The target is 6,7-dimethyl-8-ribityllumazine synthase from Pediococcus pentosaceus, an enzyme of riboflavin biosynthesis. The site is a cluster of loops flanked by a strand and a helix, and the binder is a 124-residue nanobody.

Target sequence: MTEYLGTFNGSKLKIAIIVARFNDLVTKRLLDGAFQTLAQNGVSKEDIDIYWVPGAFEIPRVAQKISQKGNVDGIITLGAVVRGETSHYESVCSGVTSGIAQIALEGKVPVMFGVLMTENMEQALNRAGGKAGNKGSECATGLLEMIDIEQTIDRE

Starting nanobody: QVQLVESGGGLVQAGGSLKVSCAASGRTDSIRVTAWFRQAPGKEREFVSGIEALGYIKYADSVKGRFTISRDNTKNTVSLQMDSLKPEDTAVYYCAAKATFRGKLSNQESYQYWGQGTQVTVSS

In silico complex, binder last:
């Protein structure tokens, strides 16, 4: 039995962060959490590229282009979709989730899902540095772990 | 924008030694993996050895114990010391580099930058 467990060493890793501008009160906090966690684990500022997109629905297209270009070791996606009075919320959430999942599976690098999908702004803020932690920070930690385990697989 | 130039190829007698070097210029700080590939006449290009920026090294089975890859960061060069050379080692040796760690070291399609190659000929 062989057990592989990834580490969080960010040294010399190149990371792309895609962040939606819509609900930027939340998404800026997600970005700050991701950035701080990457830096704390050794990722250099010059090796992080930040891509601002209008909204969460635009994230999959940019993720696909970055993944296909092959110039990064991993991708973090950050967004916040807060339910309104119409069924628009359901359609956006479904499209974003399906698009990011497909790119993560078909692409060449791990892609972390940091798009919050909440009933209200309070829930979103609680997951962006509030009482429920920071989803952006969690994505950064998870990305580093995924990159390391994928490198281990590729070395075999 | 990385440029790679190989040097040190030549003719050597079987059992002998030769060192090929790969000098990198341009955005060399962006390089994460450098590798050697070789292509014999009529054969496909094959992986020889690779070195990651953080020190991980891999060799093809056919050259383990005979070849040694090394890196000099002050000169931006990666070298391949080839000992106990055989006629089967005759090939054009190519230096390749990539800006990420992704993919297997042996996967030539993952490499973004390539040199022009240097001829190594091993006579019997």

Numbering runs sequentially along each chain rather than following an antibody scheme. On the target, the loops supply Asn9 to Leu13, Asp47, Gly70 to Asp73 and Lys108 to Pro110. The strand supplies Lys14, and the helix Ile147, Glu150, Gln151, Asp154 and Arg155.

Nothing here is measured: every structure and outcome is a computed prediction. Each trial mutates the best nanobody so far, the incumbent, and is compared with it.

## Trial 1: Position 104

Lys104 to Ile, in CDR3, is predicted to be strongly unfavorable for binding. The lysine rests against the target's Asp154, whereas the variant cannot be placed reliably. A branched hydrocarbon probably suits that acidic neighbor less than a flexible, positive side chain.

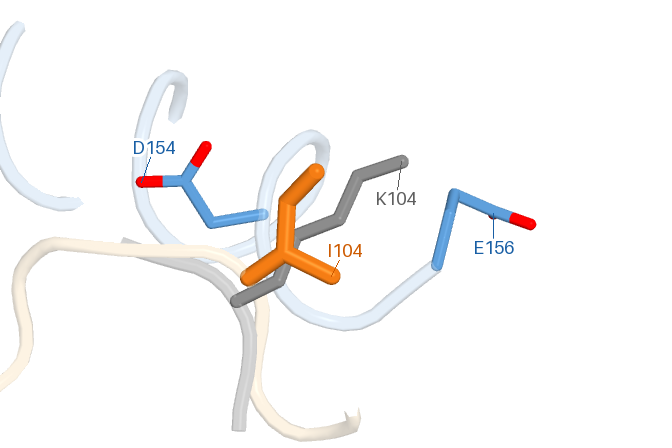
Lys104 to Ile beside target Asp154 and Glu156, with the old side chain gray, the new one orange and target residues blue. The close-ups each come from a single predicted structure, whose polar contacts are dashed; the description keeps to bonds found in a majority of the models.

## Trial 2: Position 56

The predicted effect of Tyr56 to Leu, in CDR2, is much weaker binding. Tyrosine lies against the target's Arg155, and with leucine no dependable pose emerges. An aromatic ring can stack against arginine's flat, charged tip, which may be what leucine lacks.

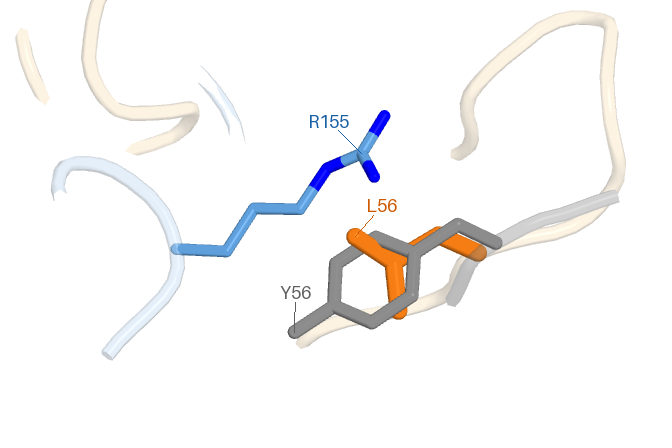
Tyr56 to Leu beside target Arg155.

## Trial 3: Positions 56 and 102

Should Tyr56 to Thr and Arg102 to Phe be made, predicted recognition of the target deteriorates sharply. CDR3's Arg102 hydrogen-bonds to the backbone of target Gly70 and touches Lys108 and Val109. The variant's placement is uncertain, and since losing the ring at 56 could be enough, phenylalanine cannot be judged separately.

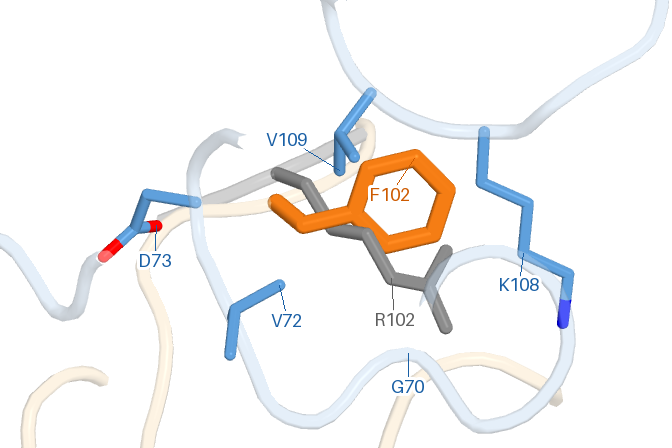
Arg102 to Phe among target Gly70, Asp73, Lys108 and Val109.

## Trial 4: Position 54

Leu54 to Arg, in CDR2, is expected to strengthen the complex. Leucine simply leans on target Lys12. Arginine touches the target's Ser11 and hydrogen-bonds to Gln151 and the backbones of Asn9 and Ser11. Those bonds apparently outweigh its closeness to the target's positive Arg155. This variant becomes the incumbent.

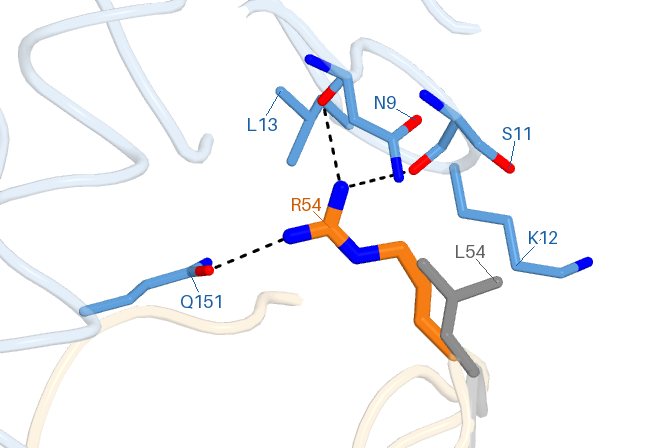
Leu54 to Arg near target Asn9, Ser11, Lys12 and Gln151.

## Trial 5: Position 58

For Lys58 to Trp, in CDR2, the computed result is a large loss of binding relative to the incumbent. Tryptophan settles against target Arg155, which lysine only grazes. But the binder's Ser30 and Ala99 lose their backbone hydrogen bonds to target Lys14, and its Arg32 loses a salt bridge to Asp47. The bulky ring seems to shift the nanobody off these anchors.

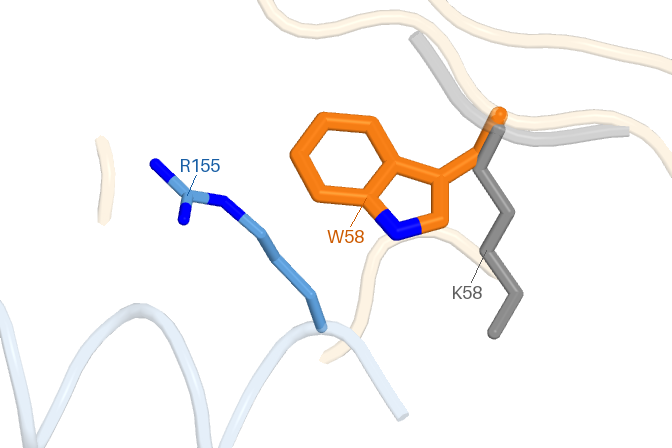
Lys58 to Trp beside target Arg155, with the old binder laid onto the new pose.

## Trial 6: Positions 54 and 102

The variant with Arg54 to Ser and Arg102 to Ile is predicted to bind worse than the incumbent. Isoleucine keeps arginine's contacts with target Gly70, Lys108 and Val109 without the like charge. Serine, however, makes none of Arg54's hydrogen bonds and just brushes target Arg155. That is the likelier cost, though the mutations are not separated.

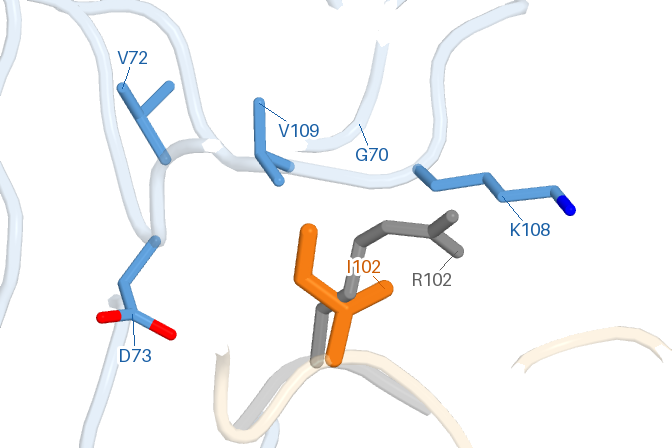
Arg102 to Ile among target Gly70, Lys108 and Val109.

## Trial 7: Positions 101 and 102

Phe101 to Leu with Arg102 to Tyr, both in CDR3, is predicted to be favorable for binding. Leucine keeps the contact with target Lys12 and the backbone hydrogen bond to Asp73, though it no longer lies against Leu13 or Asp73. Tyrosine stays against target Lys108 and Val109, and its backbone adds a bond to Asp73. That bond and the removal of a positive charge near Lys108 may help, but the credit belongs to the pair. Both join the incumbent.

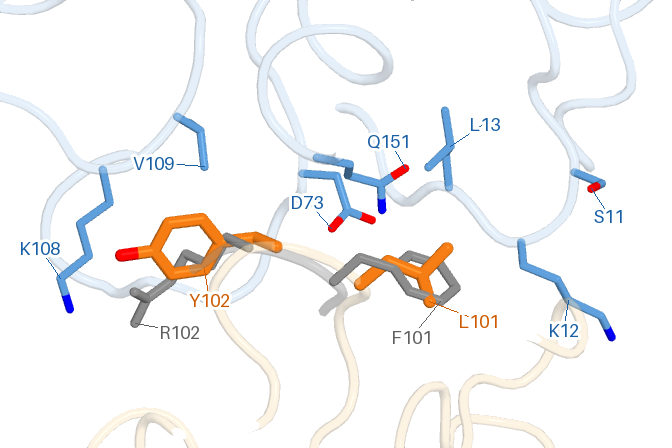
Phe101 to Leu and Arg102 to Tyr near target Lys12, Leu13, Asp73, Lys108 and Val109.

## Trial 8: Position 32

The expected effect of Arg32 to Lys, in CDR1, is far weaker binding. Arginine lies along target Lys12 and Lys14, bonds to the Lys12 backbone and forms a salt bridge with Asp47. Lysine pairs with target Asp73 instead, and the binder's two backbone bonds to Lys14 disappear. Arginine's reach and branched tip seem to matter beyond its charge.

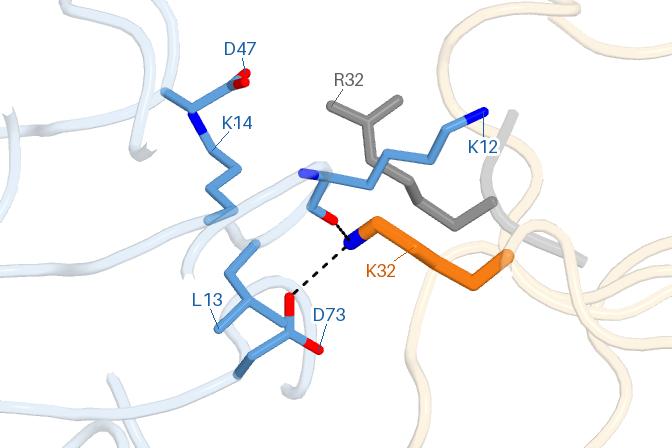
Arg32 to Lys among target Lys12, Lys14, Asp47 and Asp73.

## Trial 9: Position 54

Should Arg54 to Tyr be made, modelled recognition falls off steeply. Arginine bonds to the target's Asn9, Ser11 and Gln151, while the tyrosine variant finds no convincing pose. A stiff ring with one hydroxyl probably cannot reproduce that network.

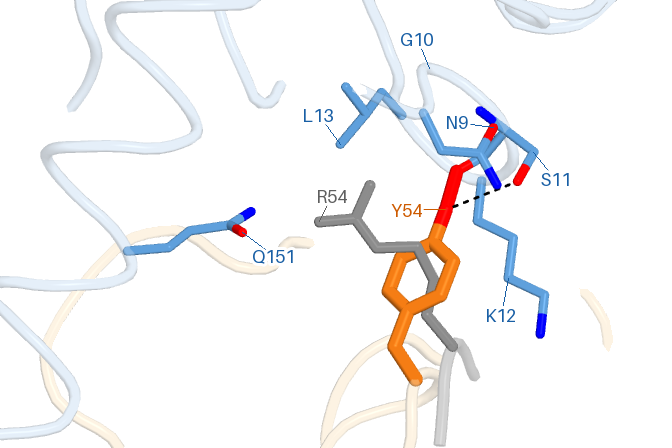
Arg54 to Tyr near target Asn9, Ser11 and Gln151.

## Trial 10: Positions 56 and 58

Tyr56 to Asp with Lys58 to Gly is expected to weaken the complex greatly. Aspartate trades the ring's contact with target Arg155 for a salt bridge, and glycine makes no lasting contact. An exposed charge pair may be a poor substitute for the ring, although glycine could also loosen CDR2.

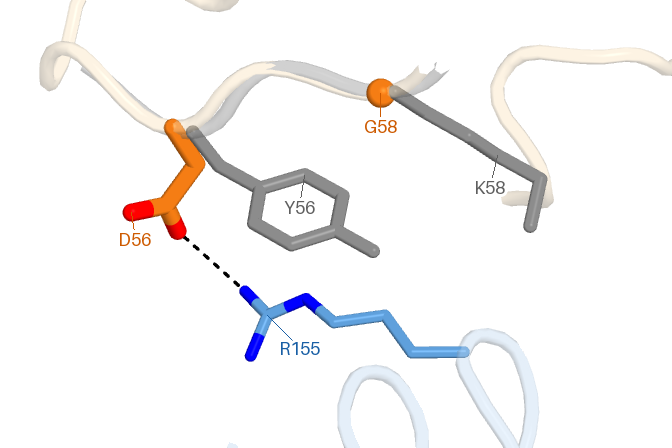
Tyr56 to Asp and Lys58 to Gly beside target Arg155.

## Trial 11: Positions 54 and 99

For Arg54 to Met with Ala99 to Glu, the computed result is a loss of binding against the incumbent. Methionine still touches target Ser11 and Lys12 but makes none of arginine's hydrogen bonds, a plausible cause. Glutamate, in CDR3, keeps the backbone bond to target Lys14 without gaining a salt bridge.

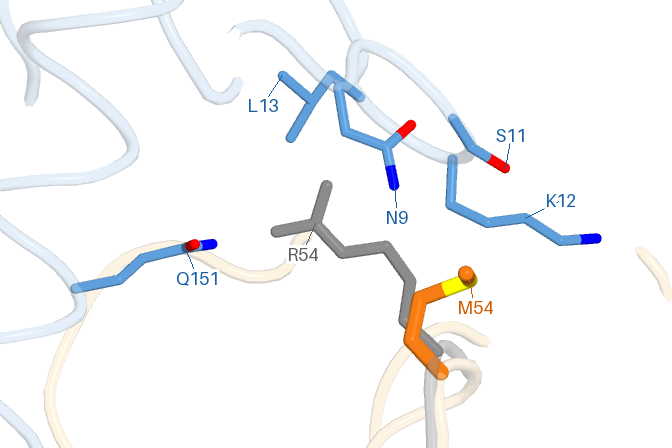
Arg54 to Met near target Asn9, Ser11, Lys12 and Gln151.

## Trial 12: Positions 54 and 56

The variant with Arg54 to Lys and Tyr56 to Leu is predicted to bind far worse. It replaces both the arginine at the target's Asn9 loop and the ring on target Arg155, and its pose is unresolved. Leu56 is already costly alone, so this says little about lysine.

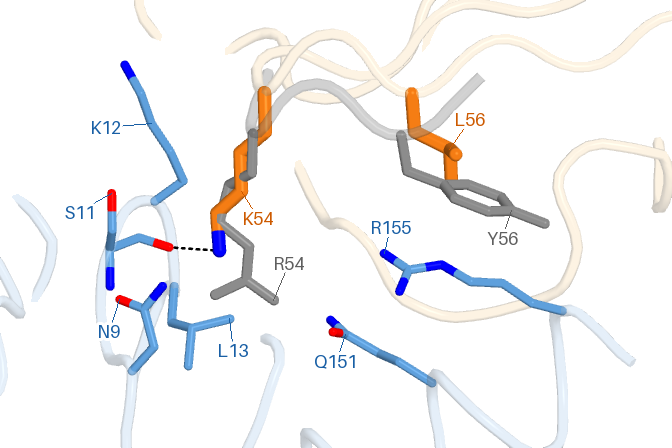
Arg54 to Lys and Tyr56 to Leu near target Asn9, Ser11, Gln151 and Arg155.

## Trial 13: Positions 54 and 99

Arg54 to Tyr with Ala99 to Val is predicted to be very unfavorable for binding. Without a trustworthy pose, the backbone bond from 99 to target Lys14 cannot be assessed. Tyr54 alone has a similar effect, so valine need not be responsible.

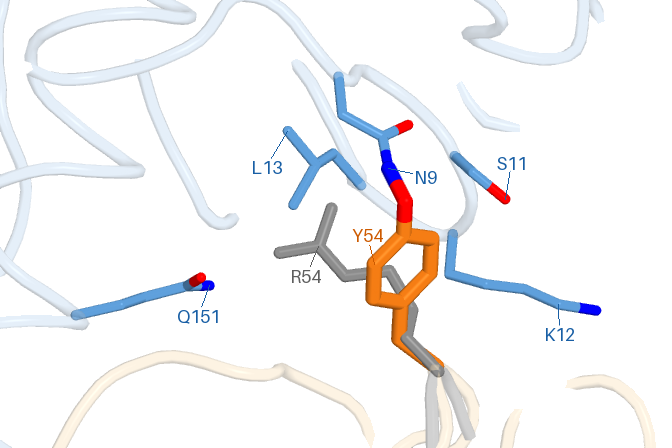
Arg54 to Tyr beside target Asn9, Ser11, Lys12 and Gln151.

## Trial 14: Positions 30 and 32

The modelled effect of Ser30 to Tyr with Arg32 to Tyr, both in CDR1, is much weaker binding. The original residues hold the target's Lys12, Lys14 and Asp47, and the variant has no reliable placement. Tyrosine cannot form arginine's salt bridge, and two rings may crowd this edge.

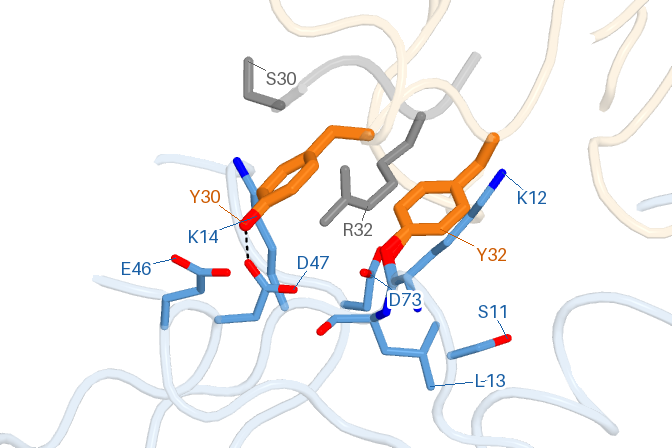
Ser30 to Tyr and Arg32 to Tyr near target Lys12, Lys14 and Asp47.

## Trial 15: Positions 99 and 110

Should Ala99 to Val and Ser110 to Arg be made, both in CDR3, predicted recognition improves. Valine keeps the backbone bond to target Lys14 and adds contact with Asn71. Where serine has no steady partner, arginine lies against target Lys108 and bonds to its backbone. The binder's Leu101 and Tyr102 also gain contacts, while its Arg54 and Gln112 lose bonds to target Gln151 and Asn71, respectively. The broader CDR3 footprint may explain the gain, and both mutations enter the incumbent.

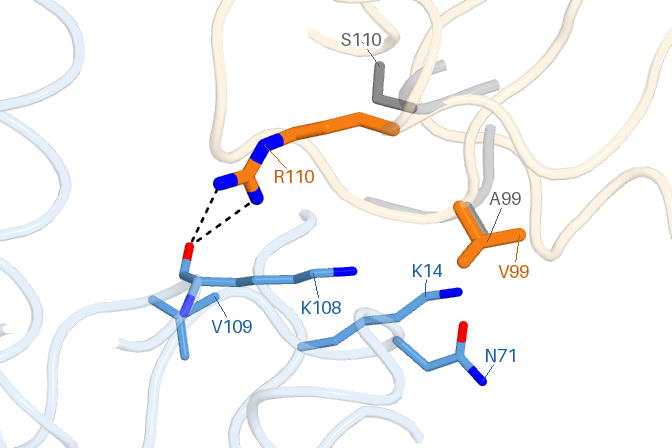
Ala99 to Val and Ser110 to Arg near target Lys14, Asn71 and Lys108.

## Trial 16: Positions 54 and 101

Arg54 to Phe with Leu101 to Asn is expected to weaken the complex severely. Phenylalanine cannot donate arginine's hydrogen bonds, and polar asparagine replaces a leucine nestled against target Lys12 and Leu13. Either could explain why no credible pose appears.

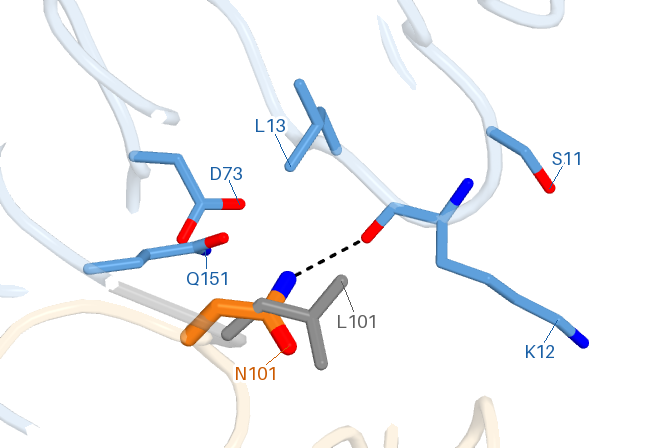
Leu101 to Asn near target Lys12, Leu13, Asp73 and Gln151.

## Trial 17: Positions 30 and 100

For Ser30 to Glu with Thr100 to Val, the computed result is a loss of binding. In CDR3, valine keeps threonine's contacts with target Asn71, Val72 and Asp73. Glutamate only skims target Lys14 despite its opposite charge, and the backbone bond there is gone, which may be the main cost. The binder's Arg110 also stops resting against target Lys108.

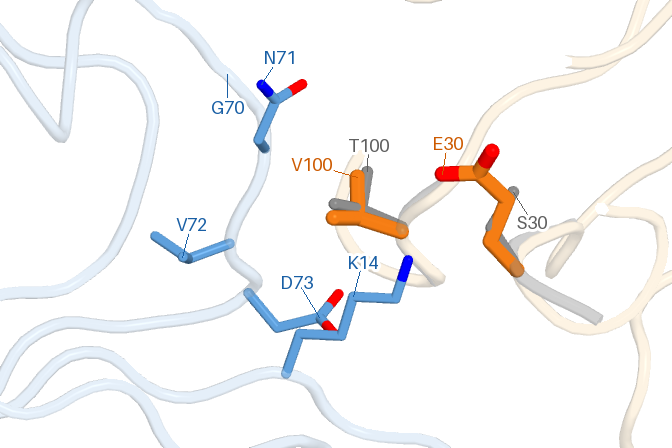
Ser30 to Glu and Thr100 to Val near target Lys14, Asn71, Val72 and Asp73.

## What this target wants

The best design overall comes from trial 15 and carries Arg54, Val99, Leu101, Tyr102 and Arg110. It has a confidently modelled interface and is predicted to bind far better than the starting nanobody.

Final nanobody: QVQLVESGGGLVQAGGSLKVSCAASGRTDSIRVTAWFRQAPGKEREFVSGIEARGYIKYADSVKGRFTISRDNTKNTVSLQMDSLKPEDTAVYYCAAKVTLYGKLSNQERYQYWGQGTQVTVSS

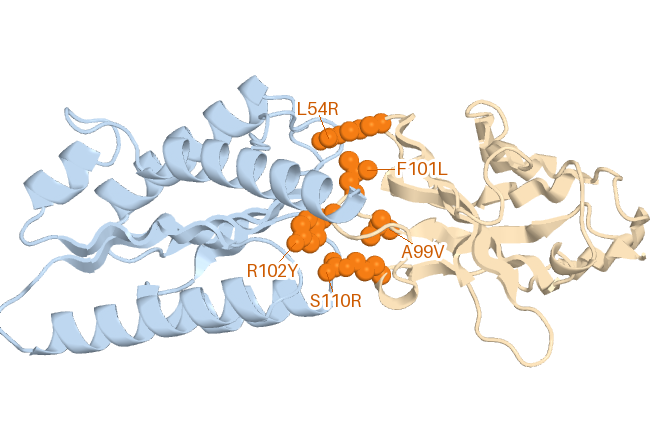
The whole final complex, with the target pale blue, the binder pale orange and side chains that differ from the start as orange spheres.

The predictions favor a binder rich in backbone hydrogen bonds. Its positions 30 and 99 use their backbones to hold target Lys14, and 101 and 102 do the same with Asp73. Arginine is preferred at 32, reaching target Asp47 and the Lys12 backbone, and at 54, reaching the Asn9 and Ser11 backbones. Along the helix, the model favors the binder's Tyr56 against Arg155 and Lys104 against Asp154, while its untested Glu52 pairs with Arg155.

In CDR3, the favored combination has modest nonpolar side chains at 99 and 101, tyrosine at 102 reaching target Pro110 and Glu150, and arginine at 110 against target Lys108. These arrive in pairs, so their individual worth is uncertain.

The predictions argue against lysine at 32, rings at 54, removing the ring at 56, tryptophan at 58 and isoleucine at 104. Above all, they discourage a new local contact that comes at the price of the bonds to target Lys14.